The target is a PDZ domain-containing protein from an Acidobacteriota bacterium: MRTRTLSVVIAAVSFLIVTAHADDKKPKCTTPPAECERIIRQMLSGRRYLGVQLQELNPGLSVKSVVEEGPADRANLRPGDRFMAVNGKSTKDATIQDFKKILTDAKETGRLWIIVQRDGILKKIELRMEPYTKAQIDKIVAQHLAEAHAIVASAPPQP

The starting nanobody, numbered sequentially like the target, is: EVQLQASGGGLVQPGGSLRLSCAASGITISTYAMSWYRQAPGKQREVVATIINDGSSIYQDSVEGRFTISRDMAKNTVYLQMNSLKPEDTAVYFCNAYYLDDLISDYWGQGTQVTVSS

Co-folded model of the target and the binder:
Amino acid sequence: MRTRTLSVVIAAVSFLIVTAHADDKKPKCTTPPAECERIIRQMLSGRRYLGVQLQELNPGLSVKSVVEEGPADRANLRPGDRFMAVNGKSTKDATIQDFKKILTDAKETGRLWIIVQRDGILKKIELRMEPYTKAQIDKIVAQHLAEAHAIVASAPPQP
Amino acid sequence: EVQLQASGGGLVQPGGSLRLSCAASGITISTYAMSWYRQAPGKQREVVATIINDGSSIYQDSVEGRFTISRDMAKNTVYLQMNSLKPEDTAVYFCNAYYLDDLISDYWGQGTQVTVSS
């Protein structure tokens, strides 16, 4: 049975953990559910999101996908858009780290002025990044806990 | 009062050159994204070139390598050097200033006509 939501969350979380990222110490599936929930809510609290998945072009960045009804979707960012400038900084040859720094520098207002190239044409896009809503955080937490229980439930209870 | 005075348009043969100027007053262009737009008859206005506050330039594909956007901070003026002009470059060209400090304020100059006749 393929559930679109479970597959996406499992792939995203598992892929990042498998690559041995050490930037955030997310609890593994062995953490009690209430503590795991608290940590995830704390990590997401106060963060702003743009609602895109980036693709590196080496050099440069494009939109791989947009979160439906997220800030990027509503502002008319589309898959395939190549980022040319954001907030007065060139992104033609930007790395993901360069892009993240620009987003961090904009965290107070959340405002982004963006030039993308789409099918050879430049498009100006203006948007405001948004904090995660409680409903979005609830959904992320619920999905992670369901995955953790599924993983733990499939393992034999052999201490 | 913010004013953007665009000039330098005219009639030119294919393969020729023109230099457009956008003299700004009431703003200091260093904190603005300065763009040239164009609008051909029956077409929507499109971004041709942008110079951002770090001096970087961005071009649409059809003009890259032929057009150069630049600025002179002492004259508070933005230029568009247009070389190897083609009939498809025929349009009204507009200067635009977008304020990068507030990310809201947007100013437009009057258009200047460029006609490339074959």

All structures and binding effects described here are computed predictions; none comes from a laboratory measurement.

## Step 1: I52S + S56H

What does I52S + S56H, in the binder's CDR2, do to the starting design, the first baseline?

Prediction: The pair is predicted to be strongly deleterious. Binder I52 lies against target A85, G88, K89, S90 and W113, while S56 only grazes target S90. The variant has no reliable bound pose. Losing isoleucine's nonpolar bulk is a plausible cause, though the histidine may contribute.

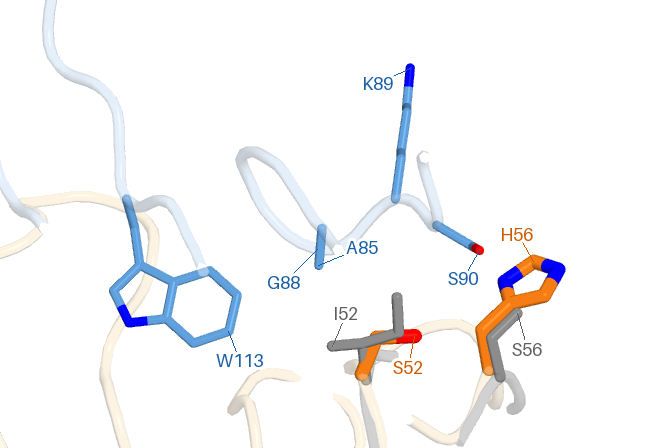
I52S + S56H overlaid on the baseline's pose near target A85, G88, K89, S90 and W113, with old side chains gray, new ones orange and target residues blue. In every panel, a dashed line is a polar contact in that particular model; the text follows the consensus of the predictions, so the two can differ.

## Step 2: T50V

How does T50V, also in CDR2, compare with the baseline?

Prediction: It is predicted to bind more tightly and becomes the baseline. Threonine hardly reaches target W113, whereas valine packs against target I115. Replacing a hydroxyl with a methyl probably suits this nonpolar strand surface. Target K124 also changes partners, giving up a salt bridge with binder D106 for hydrogen bonds with binder S35 and Y37.

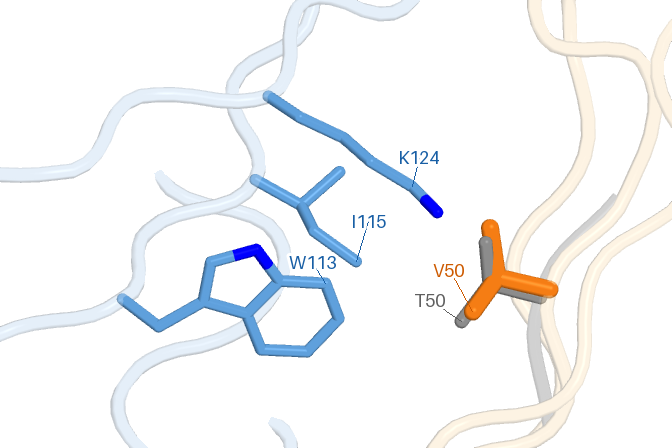
T50V with target W113, I115 and K124.

## Step 3: I52G + L103V

What follows from I52G in CDR2 together with L103V in CDR3?

Prediction: The predicted effect is strongly negative. In the baseline, binder I52 covers target A85 and the G88–S90 loop, and L103 rests on target R111. The variant cannot be placed with confidence. Glycine removes the side chain at 52 altogether, which makes it the likelier culprit, but neither edit is tested alone.

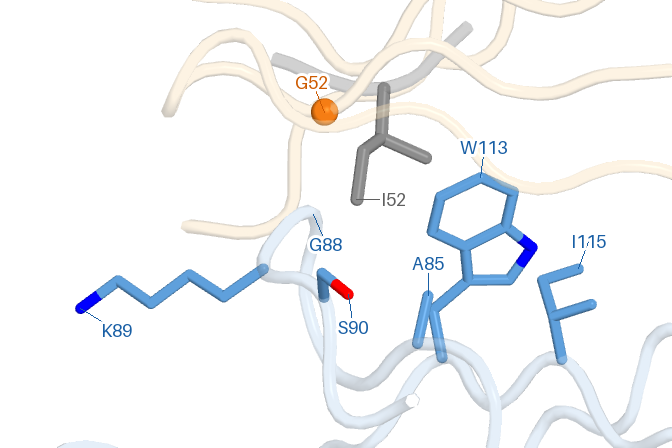
I52G with target A85, G88, K89, S90, W113 and I115.

## Step 4: Y98I + D102G

How does the CDR3 pair Y98I + D102G fare?

Prediction: The variant is predicted to bind much more weakly. Binder Y98 packs against target W113 and E126 and hydrogen-bonds to E126. Isoleucine touches W113 and K124 but has no polar group to offer. Position 102 loses its backbone hydrogen bond to target R111, and binder L103 leaves R111 as I104 meets E126. The glycine may loosen the loop, compounding the change at 98.

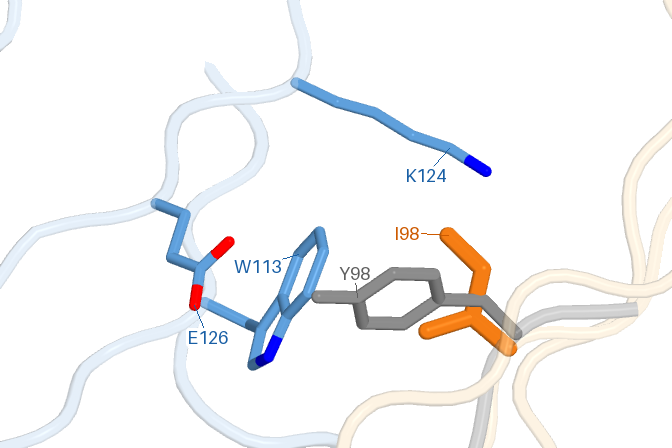
Y98I with target W113, K124 and E126.

## Step 5: I52V + I58S

What happens when CDR2 takes I52V + I58S?

Prediction: The pair is predicted to be deleterious. Binder V52 keeps target A85 and G88 but no longer reaches K89 or S90. Serine at 58 keeps target M84 and L122 but loses I115. Both edits shrink the nonpolar contact surface, which a new hydrogen bond from binder N96 to target K124 apparently cannot offset.

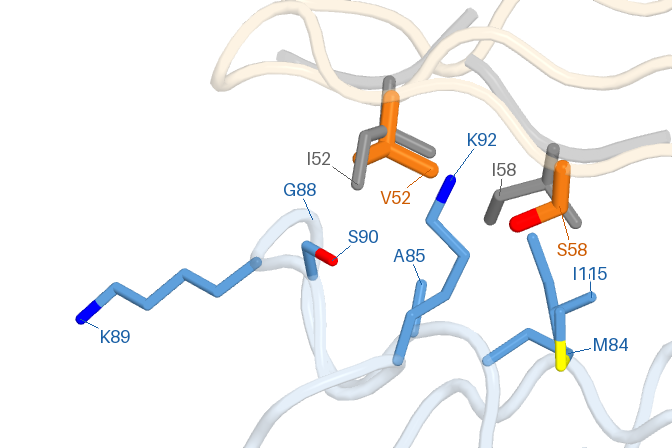
I52V + I58S with target M84, A85, G88, K89, S90 and I115.

## Step 6: A33F + L100Y

What is the effect of A33F in CDR1 plus L100Y in CDR3?

Prediction: The predicted effect is large and negative. Binder A33 and L100 both sit against target W113, and with aromatic rings in their places no dependable pose emerges. The space around the tryptophan may be too tight for one or both rings.

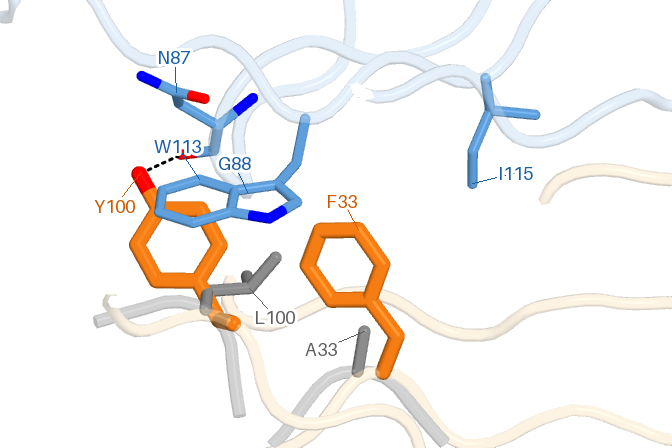
A33F + L100Y with target N87, G88, W113 and I115.

## Step 7: Y98E + L103E

How does CDR3 respond to Y98E + L103E?

Prediction: The pair is predicted to be beneficial, and both edits enter the baseline. Binder E98 gives up tyrosine's contacts with target E126, but still packs against W113 and forms a salt bridge with K124. E103 only brushes target R111, where leucine had packed, and binder I104 gains contact with E126. The salt bridge is the most apparent explanation, although its share is not isolated.

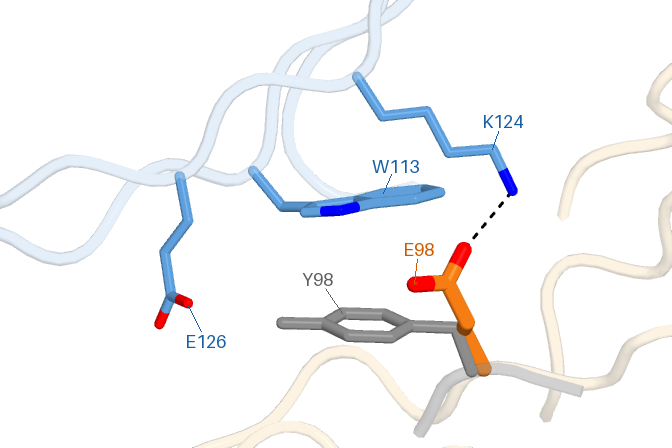
Y98E with target W113, K124 and E126.

## Step 8: I52Y + Y59I

What does I52Y + Y59I do in CDR2?

Prediction: The variant is predicted to bind far more weakly. The baseline has binder I52 against target A85 and G88–S90, and a backbone hydrogen bond from Y59 to target Q117. The variant yields no trustworthy pose. Isoleucine at 59 could in principle keep a backbone bond, so crowding by the tyrosine at 52 is a reasonable suspicion.

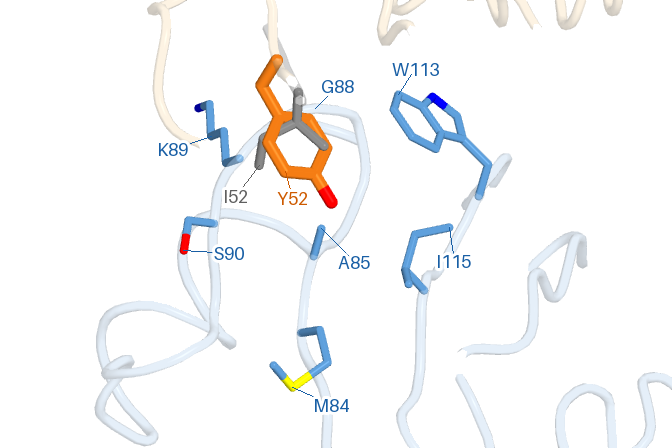
I52Y with target A85, G88, K89, S90, W113 and I115.

## Step 9: A33T + S35D

How does the CDR1 pair A33T + S35D compare?

Prediction: The predicted effect is negative. Binder D35 turns serine's hydrogen bond with target K124 into a salt bridge, while T33 loses alanine's steady contact with target W113. That loss may outweigh the new bridge, or another acid may be costly where binder E98 already pairs with the lysine.

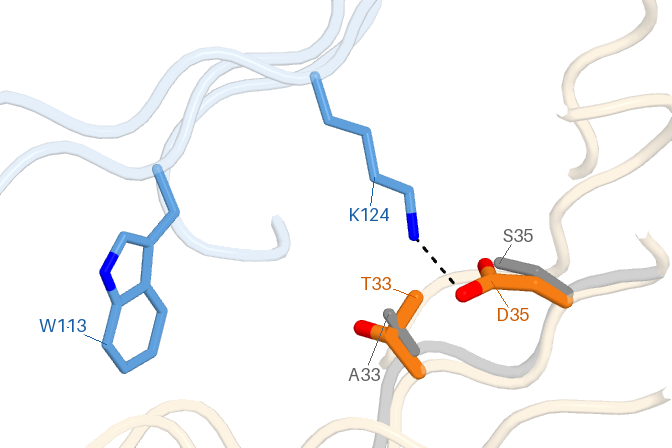
A33T + S35D with target W113 and K124.

## Step 10: D101E

What does D101E, in CDR3, change?

Prediction: The edit is predicted to be neutral and is not kept. Aspartate and glutamate both make only marginal contact with target R111. The longer side chain retains the charge and finds no new partner.

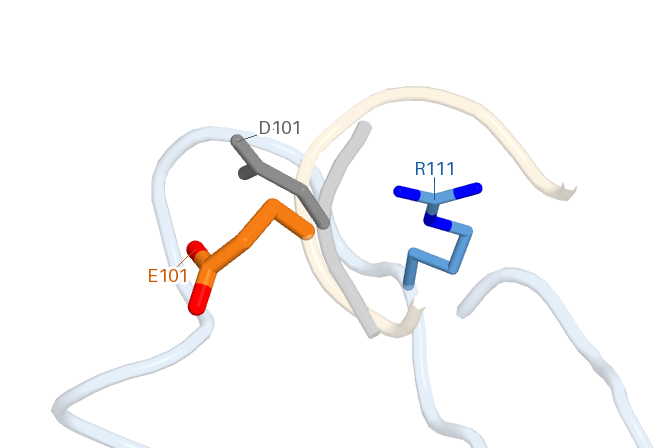
D101E with target R111.

## Step 11: S35G + L100D

What comes of S35G in CDR1 with L100D in CDR3?

Prediction: The pair is predicted to be deleterious. Glycine loses binder S35's hydrogen bond to target K124, and aspartate loses L100's packing against target N87 and W113. Binder Y99 moves onto N87, G88 and W113, but framework residues V47 and Q60 lose target K124 and I121, respectively. An acid is probably a poor substitute for leucine beside the tryptophan, though either edit could account for the drop.

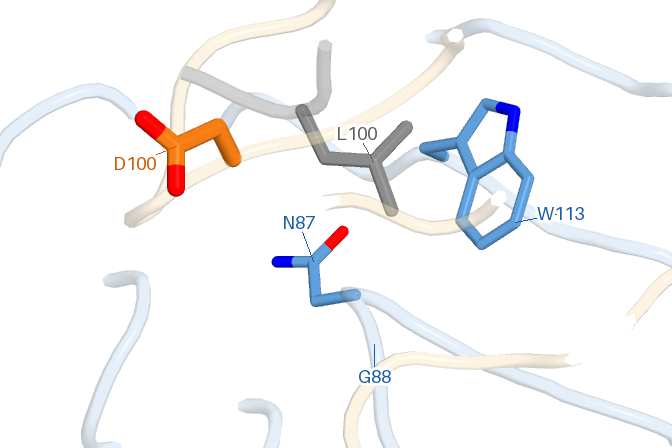
L100D with target N87, G88 and W113.

## Step 12: D101F + D102E

How does D101F + D102E, in CDR3, fare?

Prediction: The predicted effect is neutral, so the baseline stands. Binder position 101 goes from grazing target R111 to having no consistent contact. E102 stays near R111 but lacks D102's backbone hydrogen bond. This part of the loop seems tolerant, and that bond appears dispensable here.

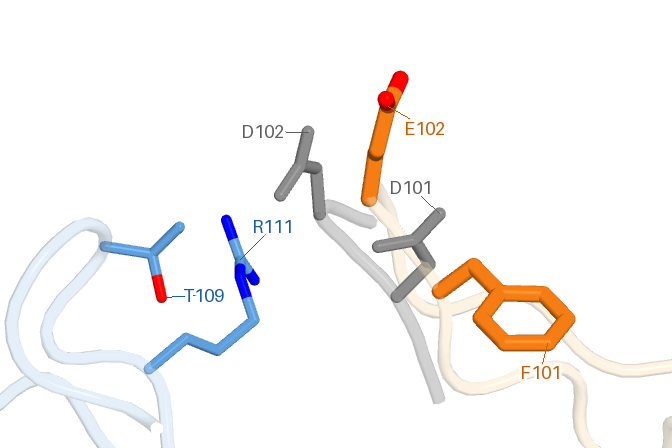
D101F + D102E with target T109 and R111.

## Step 13: D101G + I104R

What is the outcome of D101G + I104R in CDR3?

Prediction: The variant is predicted to bind more tightly and becomes the baseline. Binder G101 makes a backbone hydrogen bond to target R111, which aspartate only skimmed. R104 gives up isoleucine's packing against target W113 and E126, and lightly touches R111 and E126. Glycine may let the backbone turn toward R111, but the gain belongs to the pair.

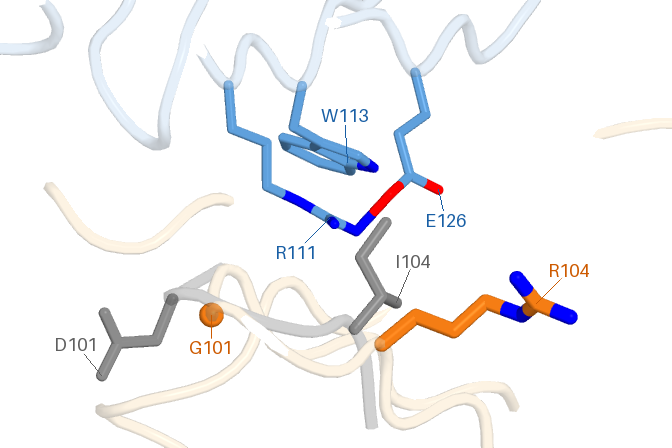
D101G + I104R with target R111, W113 and E126.

## Step 14: S35R + D102E

What happens with S35R in CDR1 and D102E in CDR3?

Prediction: The pair is predicted to be strongly deleterious. Binder R35 puts a positive charge close to target K124, where serine made a hydrogen bond, and framework Y37 and V47 both lose that lysine. E102 again lacks the backbone bond to target R111. Since D102E is tolerated in step 12, repulsion and crowding from the arginine are the likelier cause.

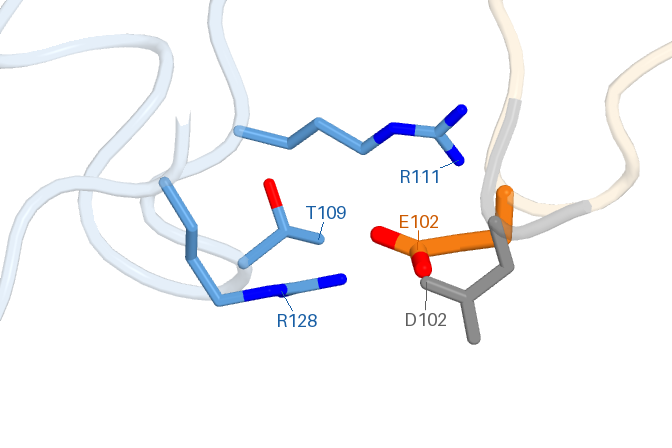
D102E with target T109, R111 and R128.

## Step 15: D54P

What does D54P do to the CDR2 loop's fit?

Prediction: The predicted effect is negative. Binder D54 makes a backbone-to-backbone hydrogen bond with target G88, packs against K89 and hydrogen-bonds to the backbone of S90. Proline keeps none of this, and binder I52 and N53 lose target A85 and G88, respectively. With no amide hydrogen and a constrained backbone, proline probably disrupts the pairing of the two loops.

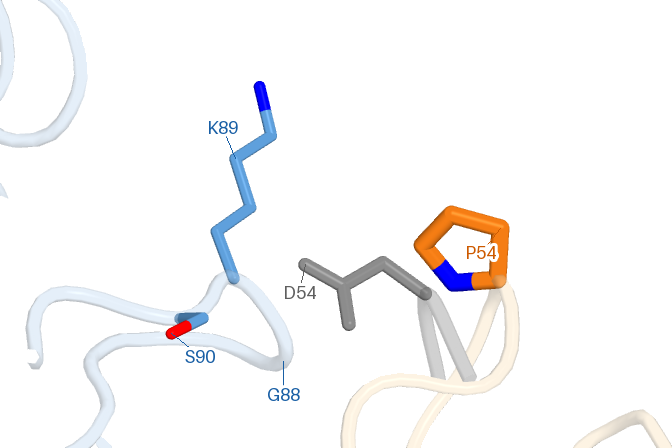
D54P with target G88, K89 and S90.

## Step 16: I52L + E98F

How does I52L in CDR2 with E98F in CDR3 compare?

Prediction: The pair is predicted to be neutral and is not adopted. Binder L52 keeps target A85, G88 and S90 but loses K89 and W113. F98 packs against target W113 and E126, without glutamate's hydrogen bond to W113 or salt bridge to K124. Binder D54 and Y59 also lose backbone bonds, and I58 leaves target I115. The contacts do not explain why these losses cost so little, though aromatic packing may compensate.

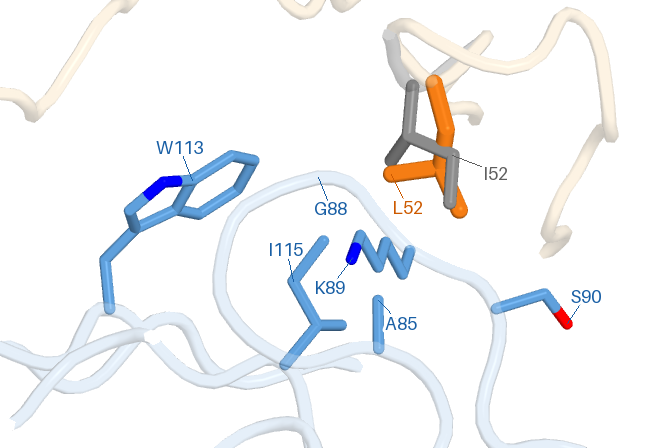
I52L with target A85, G88, K89, S90, W113 and I115.

## Step 17: E98W + R104N

What is the effect of E98W + R104N in CDR3?

Prediction: The variant is predicted to bind about as tightly as the baseline, which stays. Binder W98 trades glutamate's salt bridge and hydrogen bond for packing across target W113, I115, K124 and E126, plus a hydrogen bond to E126. N104 hydrogen-bonds to and packs against E126, which arginine scarcely reached, while binder I52 loses W113. The gains and losses seem to balance.

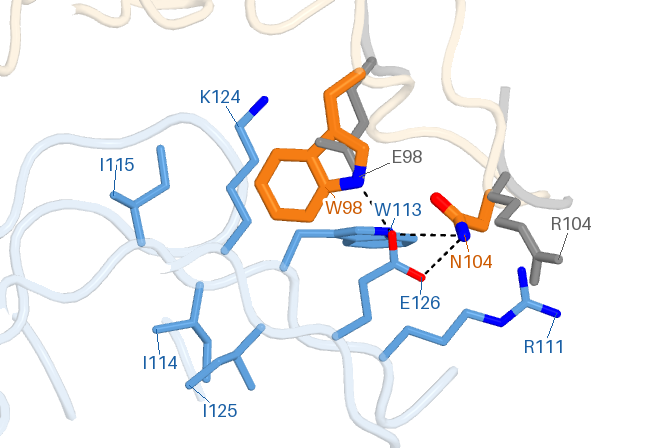
E98W + R104N with target R111, W113, I115, K124 and E126.

## The resulting design

The best design is the baseline from step 13, carrying T50V + Y98E + D101G + L103E + I104R. It is predicted to bind far more tightly than the starting nanobody, and its interface is modelled with confidence.

Its sequence is: EVQLQASGGGLVQPGGSLRLSCAASGITISTYAMSWYRQAPGKQREVVAVIINDGSSIYQDSVEGRFTISRDMAKNTVYLQMNSLKPEDTAVYFCNAEYLGDERSDYWGQGTQVTVSS

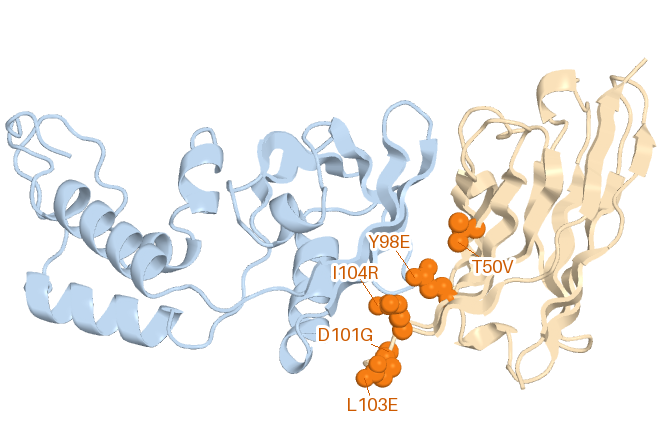
The final complex, with the target pale blue, the binder pale orange and side chains that differ from the start shown as orange spheres.

## What this target wants

The predictions favor nonpolar cover for the target's strand surface at M84, A85, W113, I115 and L122. Valine at binder position 50 is the only gain traced to a single edit. Position 52 appears to need a medium aliphatic side chain, isoleucine or possibly leucine, since variants with smaller residues or tyrosine all fare worse. A33, I58 and L100 are best retained, although their replacements are tested only in pairs.

Around target K124, the predictions favor neutral hydrogen-bonding side chains at binder 35, 37 and 96, with glutamate at 98. Phenylalanine or tryptophan at 98 performs comparably in the pairs tried. At the edges, binder D54 holds the target's G88–S90 loop, Y59 and D61 engage Q117, and the backbone at G101 and D102 meets R111. Side chains at 101–104 seem more forgiving.

The changes to avoid are a positive charge beside target K124, proline at binder 54 and, more tentatively, added bulk at 33 and 100, an acid at 100, and the combination Y98I + D102G.